Researcher: The target is a bacterial DUF86 domain-containing protein: MRKEDRERLIRLLDYLKSEVDDYPTFLNLDWEIYQKDKEKRRNVERWIENIVMSSIDIAKILLASENRPIPESYKEILYHVGLIGDFGEEFGKKLSRWASLRNIVAPEYLDTRWKSIKGFIKESEPVYRQLIEGVKKIISAL

The starting design is a 63-residue minibinder: RRRVYKSPEFRRVQEEYKRAYRRGDKAAMERLNARARAILEAAGVEASDSDIQEKLLLALLDN

A model of the two together, with the target as the first chain:
């Protein structure tokens, strides 16, 4: 792994950890608040975007460092993290689950969007903490 | 040689660097880079600016 790529990983991990530490901010968010409170809706959407985009950037560096092709879709990029280190295919499936939350949705689909966001808030924290620890292990082995 | 990176003095610089990094204090980060170089030089360790930066950035992973 190039030194510049290792520095980028360290900075991305610090950023991702900072965002992941904010799960308590969103634990009490519910449909009524999400539907009616534009500021809270934008905040949770931005927070999810920050997490998902930084995980994609991390995944790209990991794949490139092993001379692997970078797929064109975010979902496939995240899924292929399962080929790196000790992560495994099952982790790749879990990590790729929320790739579509990066996309903007029209207002008439907020209820469907909310179901995905609720799933993210409830289920995703262990997945992103596992990503952080797995990448720290990779960096430490160099 | 490599024991200097585990010394209490170097670890204190790393911890200060982590805090400066997270508040965006570039002037403090530059001063802490210079302190890290001085510690390494006193221990007889040669390191490039890039190597020193990486050692300080590793503090971000400790939490």
């Amino acid at each position: 792994m190039r030194k510049e790529d290792r520095e980028r990983l360290i900075r991305l991990l610090d950023y991702l950890k900072s965002e992941v530490d904010d799960y308590p901010t969103f634990l009490n968010l519910d449909w009524e608040i999400y539907q009616k409170d534009k500021e809270k809706r934008r905040n949770v959407e931005r927070w999810i975007e920050n997490i998902v985009m930084s995980s994609i950037d991390i995944a790209k560096i990991l794949l490139a460092s092993e001379n692997r092709p970078i797929p064109e879709s975010y979902k496939e990029i995240l899924y292929h993290v399962g080929l790196i280190g000790d992560f495994g295919e099952e982790f790749g499936k879990k990590l790729s689950r929320w790739a579509s939350l990066r996309n903007i949705v029209a207002p008439e689909y907020l209820d469907t969007r909310w179901k995905s966001i609720k799933g993210f808030i409830k289920e995703s924290e262990p997945v992103y903490r596992q990503l952080i620890e797995g990448v720290k292990k990779i960096i430490s082995a160099l | 040689r490599r024991r200097v990176y585990k010394s209490p003095e170097f670890r204190r610089v790393q911890e200060e660097y982590k805090r400066a990094y997270r508040r965006g204090d570039k002037a403090a980060m530059e001063r802490l880079n210079a302190r890290a170089r001085a510690i390494l030089e006193a221990a007889g360790v040669e390191a490039s600016d890039s190597d020193i930066q990486e050692k300080l950035l590793l503090a971000l992973l400790d939490n």

How does it sit?

Modeller: Every structure and outcome here is computed, not measured in an assay. The binder's third helix lays L57, L58, L60 and L61 around target I10. Binder D51 forms a salt bridge with target K3, and E54 with target K3 and R6. From the binder's first helix, Y21 hydrogen-bonds to target R11, and R22 pairs with target D14.

Researcher: Each step makes swaps in the template, the best binder so far. Is R22H+L61Y worth pursuing for binding?

Modeller: No, it is predicted to bind far worse, with no reliable pose. Binder L61 normally nestles among target I10, L13, K136 and I139, where tyrosine may be too bulky.

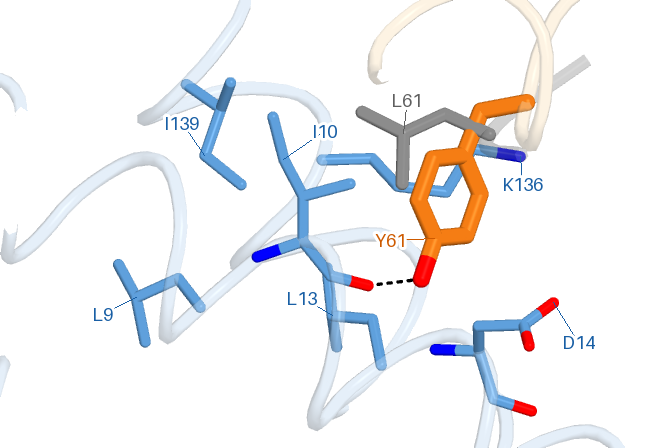
L61Y near target I10, L13, K136 and I139, with the old side chain gray, the new orange and target residues blue. The close-ups each come from a single predicted structure, whose polar contacts are dashed; the text follows the consensus of the predictions, so the two can differ.

Researcher: What is the expected outcome of Y21R+E54F+L61G?

Modeller: Likely much impaired, and the binder cannot be placed confidently. Glycine removes L61's packing, arginine puts a like charge beside target R11, and phenylalanine cannot keep E54's salt bridges. Any could contribute.

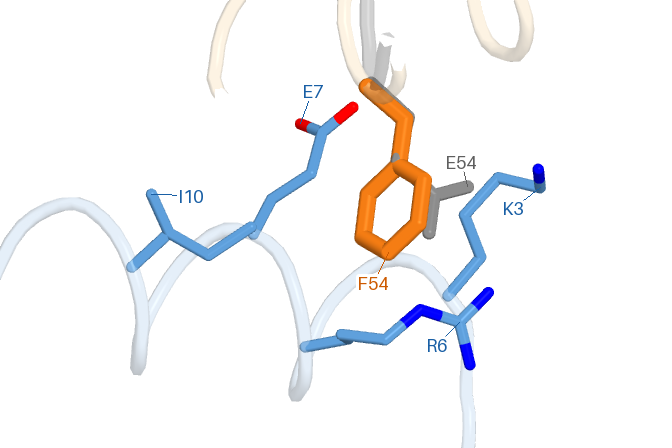
E54F laid onto the template's pose, beside target K3, R6, E7 and I10.

Researcher: Is R22H+E54I a gain or a loss?

Modeller: A large predicted gain, and it becomes the template. Binder H22 replaces the salt bridge to target D14 with a hydrogen bond and packing. I54 trades salt bridges for packing against target K3, R6 and E7, and binder Q53 now rests against that glutamate too. Isoleucine may suit the carbon stems of these charged residues, though neither swap is isolated.

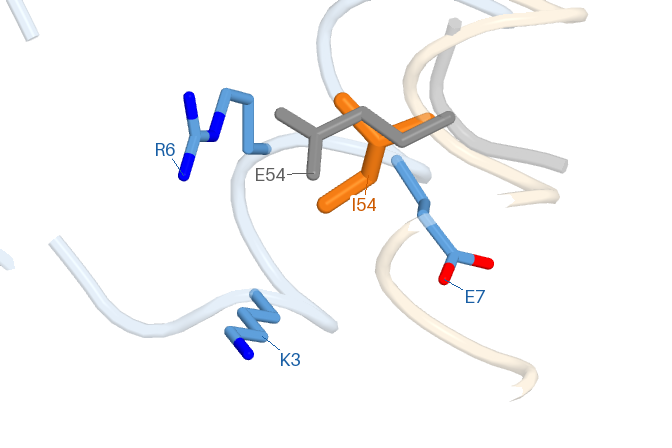
E54I beside target K3, R6 and E7.

Researcher: Does R2P+N33H+Q53S strengthen, weaken or preserve binding?

Modeller: Preserves it, by this prediction, so the template stays. Binder positions 2 and 33 have no lasting target contact before or after. The shorter serine only grazes target E7, suggesting that Q53's packing is dispensable.

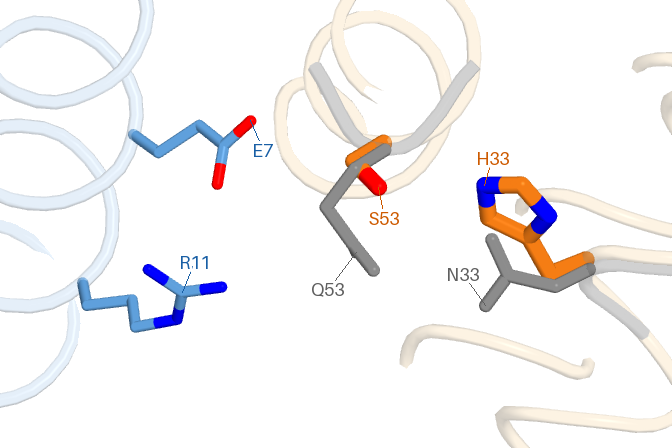
Q53S and N33H, with target E7 and R11.

Researcher: Does S50E+D51E+I54H strengthen or weaken the complex?

Modeller: It greatly weakens the modelled complex. Binder position 50 exchanges a hydrogen bond to target E7 for packing against target K3, position 51 loses its salt bridge, and H54 retains only target R6. Binder Q53 and L58 also lose their packing, as though the helix sits less snugly.

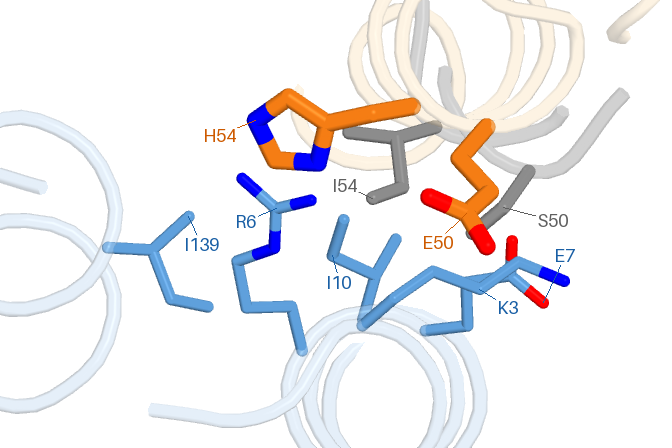
I54H and S50E near target K3, R6 and E7.

Researcher: Is Q53F+L60Y+L61Y worth pursuing?

Modeller: No, predicted binding is far worse, and no dependable pose emerges. Both leucines lie against target I10, and Q53 against target E7. Aromatic rings may crowd that face of the helix.

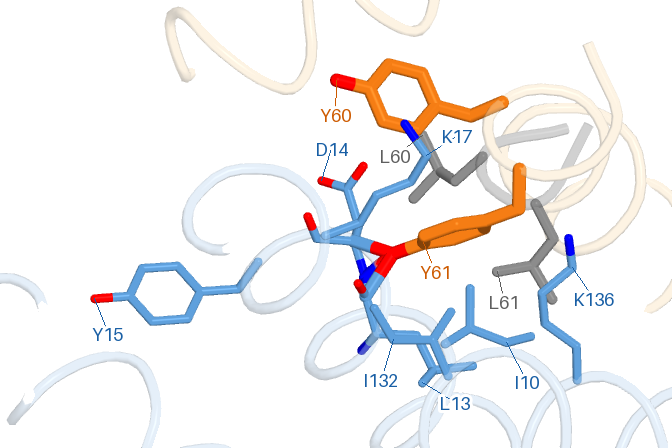
L61Y and L60Y near target I10, L13, D14 and K136.

Researcher: What should I expect from Y21N+H22R?

Modeller: Binding is likely much impaired, with the placement uncertain. Asparagine probably cannot reproduce the tyrosine ring's packing against target R11. Arginine at binder position 22 pairs with target D14 in the starting design, so I suspect Y21N, without proof.

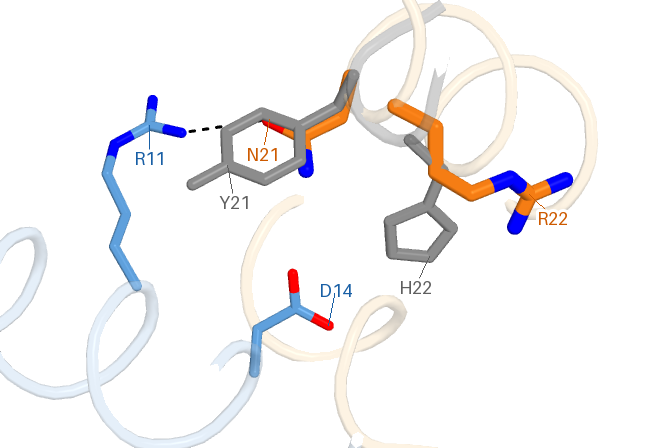
Y21N and H22R beside target R11 and D14.

Researcher: Is L57I+L58F a gain or a loss?

Modeller: Seemingly a heavy loss, with no trustworthy predicted pose. Binder L57 fits against target E7, I10 and R11, and L58 against target I10. Both replacements remain hydrophobic, so shape may matter: isoleucine branches nearer the backbone, and phenylalanine is larger.

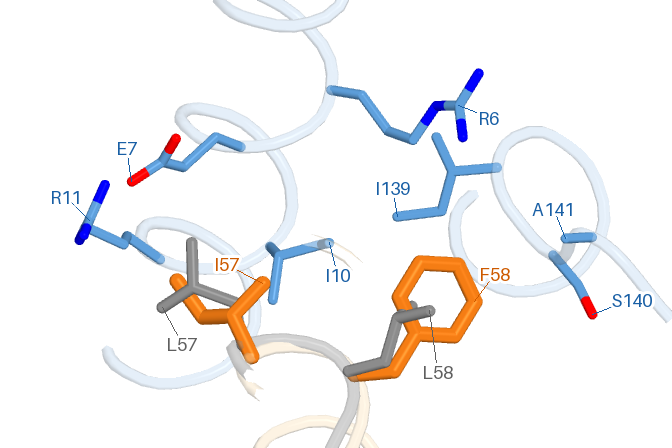
L57I and L58F near target E7, I10, R11 and I139.

Researcher: What is your best estimate for L61K+N63W?

Modeller: It sharply weakens computed binding and leaves the pose unresolved. Lysine brings charge into L61's largely hydrophobic site. Binder N63 only brushes target K17, but a bulky tryptophan there could also interfere.

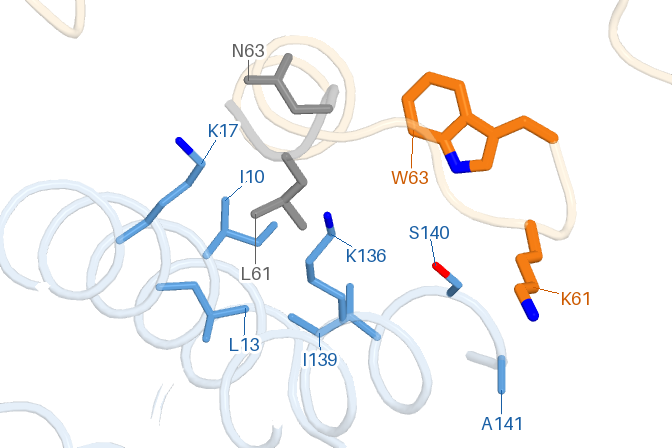
L61K and N63W laid onto the template's pose, near target I10, L13, K17 and K136.

Researcher: Does K6L+I54F strengthen or weaken the complex?

Modeller: Neither, as modelled, so the template stands. Binder position 6 stays out of steady contact. F54 keeps target R6 but exchanges target K3 and E7 for I10, I139 and L142. Binder D51 gains a salt bridge to target R6, while binder L58 leaves target I10. These changes may offset each other.

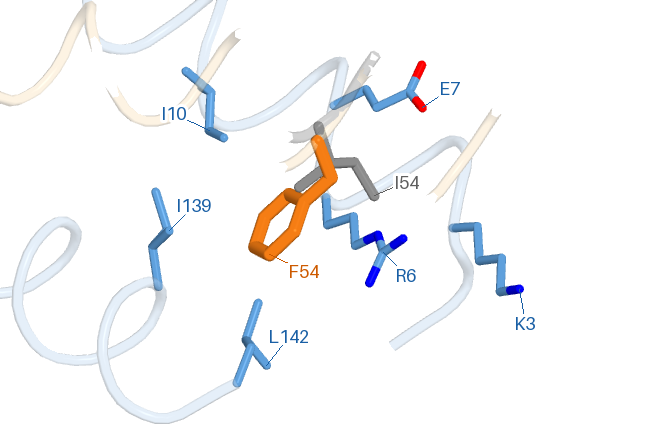
I54F among target R6, I10, I139 and L142.

Researcher: Is H22M+L60F worth pursuing?

Modeller: No, it is expected to bind far worse, without a settled pose. Methionine cannot replace histidine's hydrogen bond to target D14, and phenylalanine may fit poorly where L60 meets target I10 and D14.

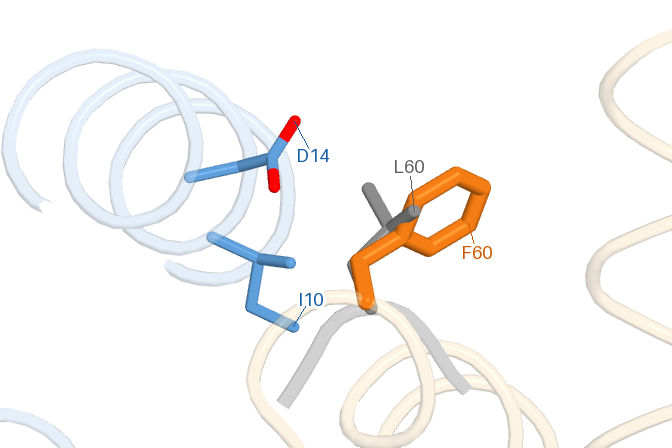
L60F beside target I10 and D14.

Researcher: How should Q53H+I54Q compare with the template?

Modeller: Likely impaired, according to the prediction. Q54 hydrogen-bonds to target R6 and the backbone of target K3, and keeps some packing. However, H53 only skims target E7 and R11, and binder L57 loses target R11. The added polar bonds apparently do not compensate for the looser fit.

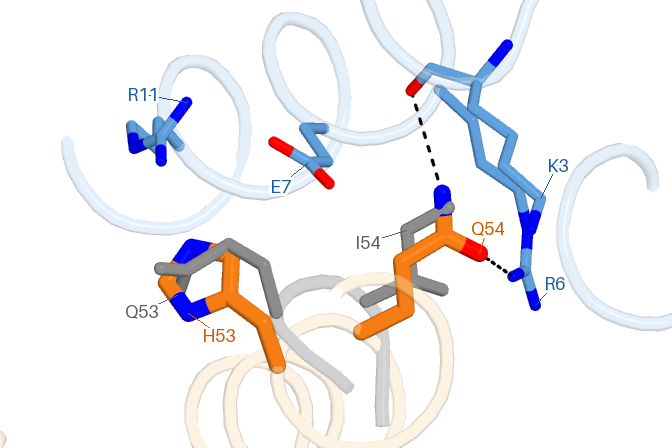
I54Q and Q53H near target K3, R6, E7 and R11.

Researcher: Is S50Y+I54E a gain or a loss?

Modeller: A large predicted loss. E54 recovers a salt bridge to target R6, binder Y21 hydrogen-bonds to target R11 again, and Y50 leans on target K3. Yet binder positions 50, 53 and 54 all let go of target E7, which may cost more.

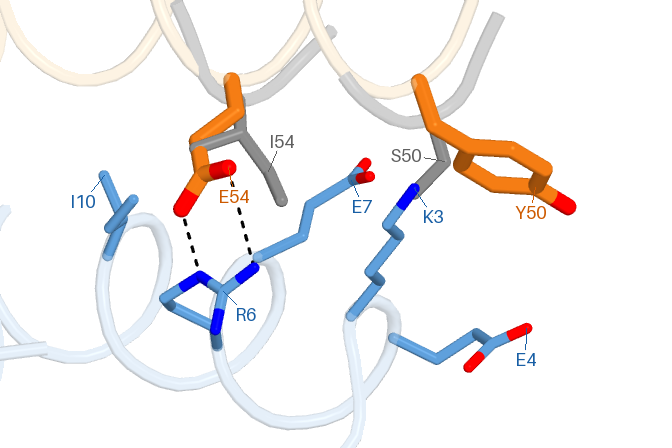
I54E and S50Y near target K3, R6 and E7.

Researcher: Does L57P+L60A strengthen, weaken or preserve binding?

Modeller: Weakens it severely, by this prediction, with no credible pose. Both leucines help cover target I10. Proline probably distorts the helix, and alanine offers little side chain to pack.

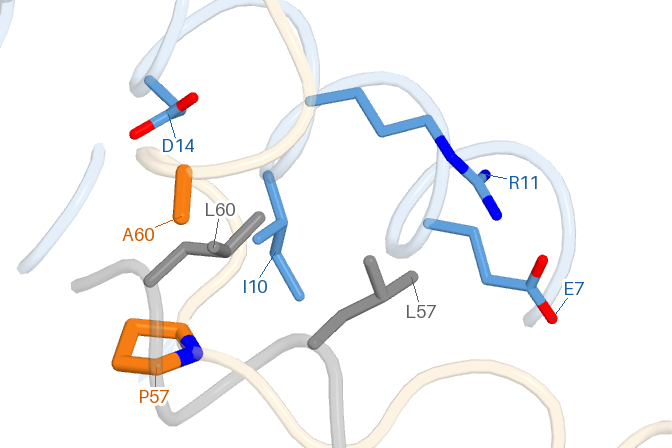
L57P and L60A laid onto the template's pose, beside target E7, I10, R11 and D14.

Researcher: Does I54F+L61G strengthen or weaken the complex?

Modeller: It greatly weakens the computed complex, whose arrangement becomes uncertain. Since F54 is tolerated alongside K6L, suspicion falls on glycine, which removes L61's hydrophobic contacts and tends to loosen helices.

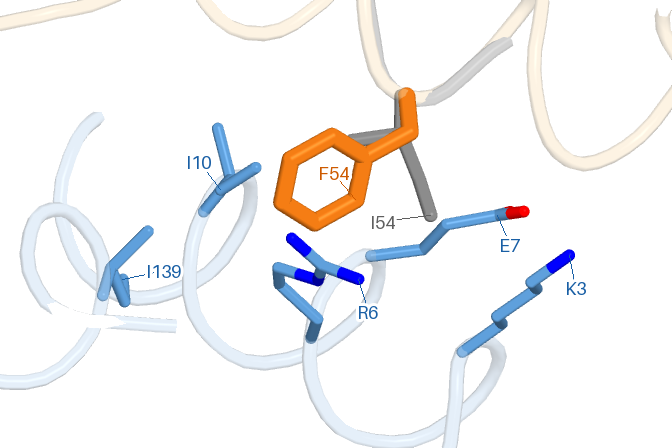
I54F laid onto the template's pose, near target R6, I10 and I139.

Researcher: Is N33H+K55Q worth pursuing?

Modeller: Yes, it is predicted to bind better and becomes the template. Neither binder position, in the second and third helices respectively, touches the target consistently before or after, so the contacts do not explain the gain.

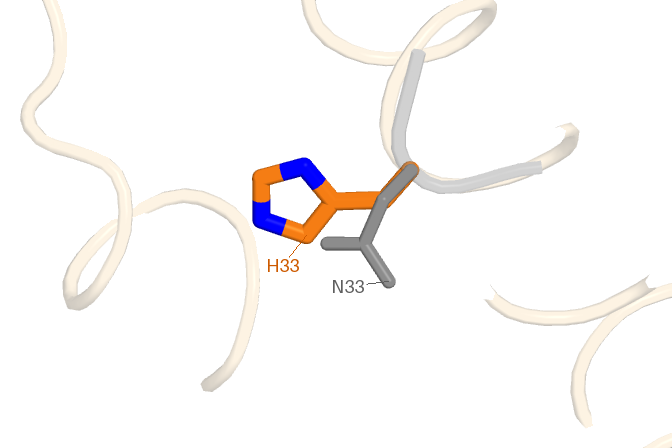
N33H, with no target residue close enough to draw.

Researcher: What is the expected outcome of E15Q+M29Q+L40A?

Modeller: Likely improved, and these swaps carry forward. They remove a charge from the binder's first helix and hydrophobic bulk from its second. Old and new residues alike lack steady target contacts, leaving the cause unclear.

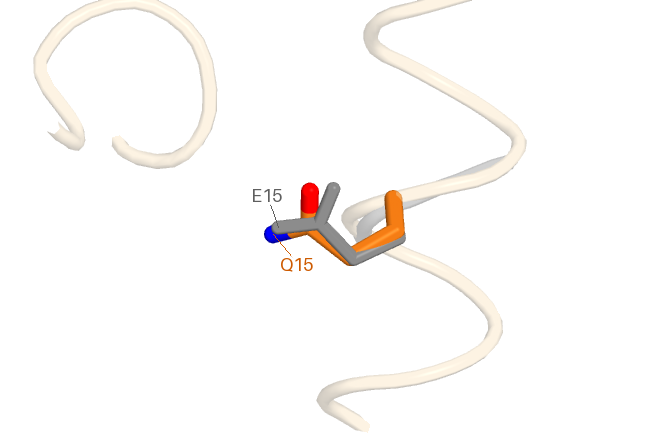
E15Q, with no target residue near enough to show.

Researcher: Is S50Y+L58Y a gain or a loss?

Modeller: Seemingly a loss in predicted binding. Y50 gives up serine's hydrogen bond to target E7 for one to target K3's backbone. Y58 keeps target I10 and hydrogen-bonds to target R6. Meanwhile, binder Q53, I54 and L61 lose packing with target E7, K3 and L13, respectively, perhaps because the rings shift the helix.

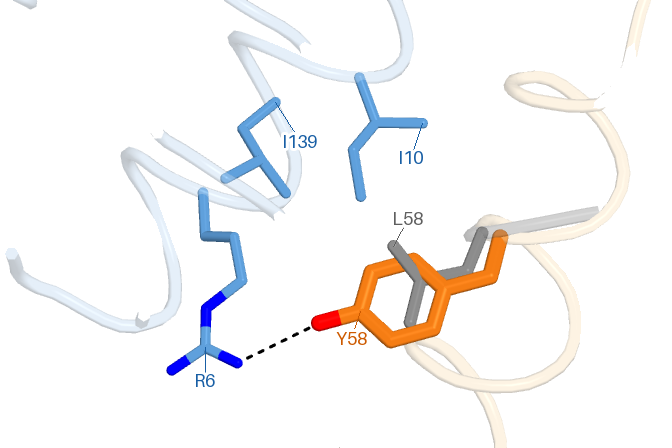
L58Y beside target R6, I10 and I139.

Researcher: Which design comes out best overall?

Modeller: The one carrying R22H+E54I, N33H+K55Q and E15Q+M29Q+L40A: RRRVYKSPEFRRVQQEYKRAYHRGDKAAQERLHARARAIAEAAGVEASDSDIQIQLLLALLDN

It is predicted to bind far better than the start, with a confidently modelled interface that includes a hydrogen bond from binder N63 to target K136.

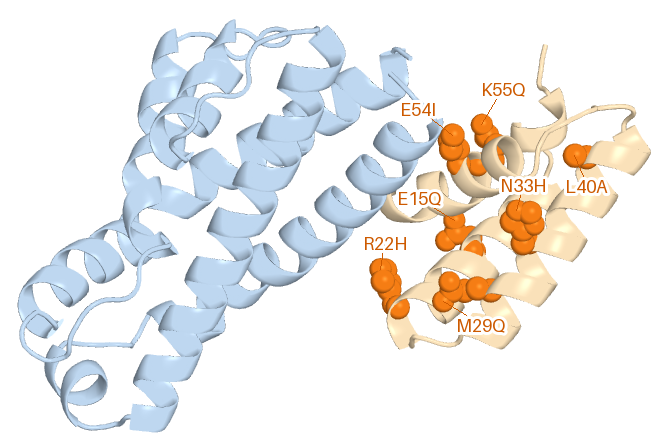
The final complex, with the target pale blue, the binder pale orange and side chains that differ from the start as orange spheres.

Researcher: What does this target want from a binder?

Modeller: The predictions favor leucines at binder positions 57, 58, 60 and 61 around target I10, and a hydrophobic residue at 54, either isoleucine or apparently phenylalanine. Around that core, they favor binder Y21 against target R11, H22 bonding to target D14, a small S50 bonding to target E7, and D51 pairing with target K3.

They disfavor aromatics, proline, very small residues or charge in place of those leucines, polar residues at 54, and extra hydrogen bonds that come at the expense of packing. Because the swaps come in groups, each single-position preference remains an inference.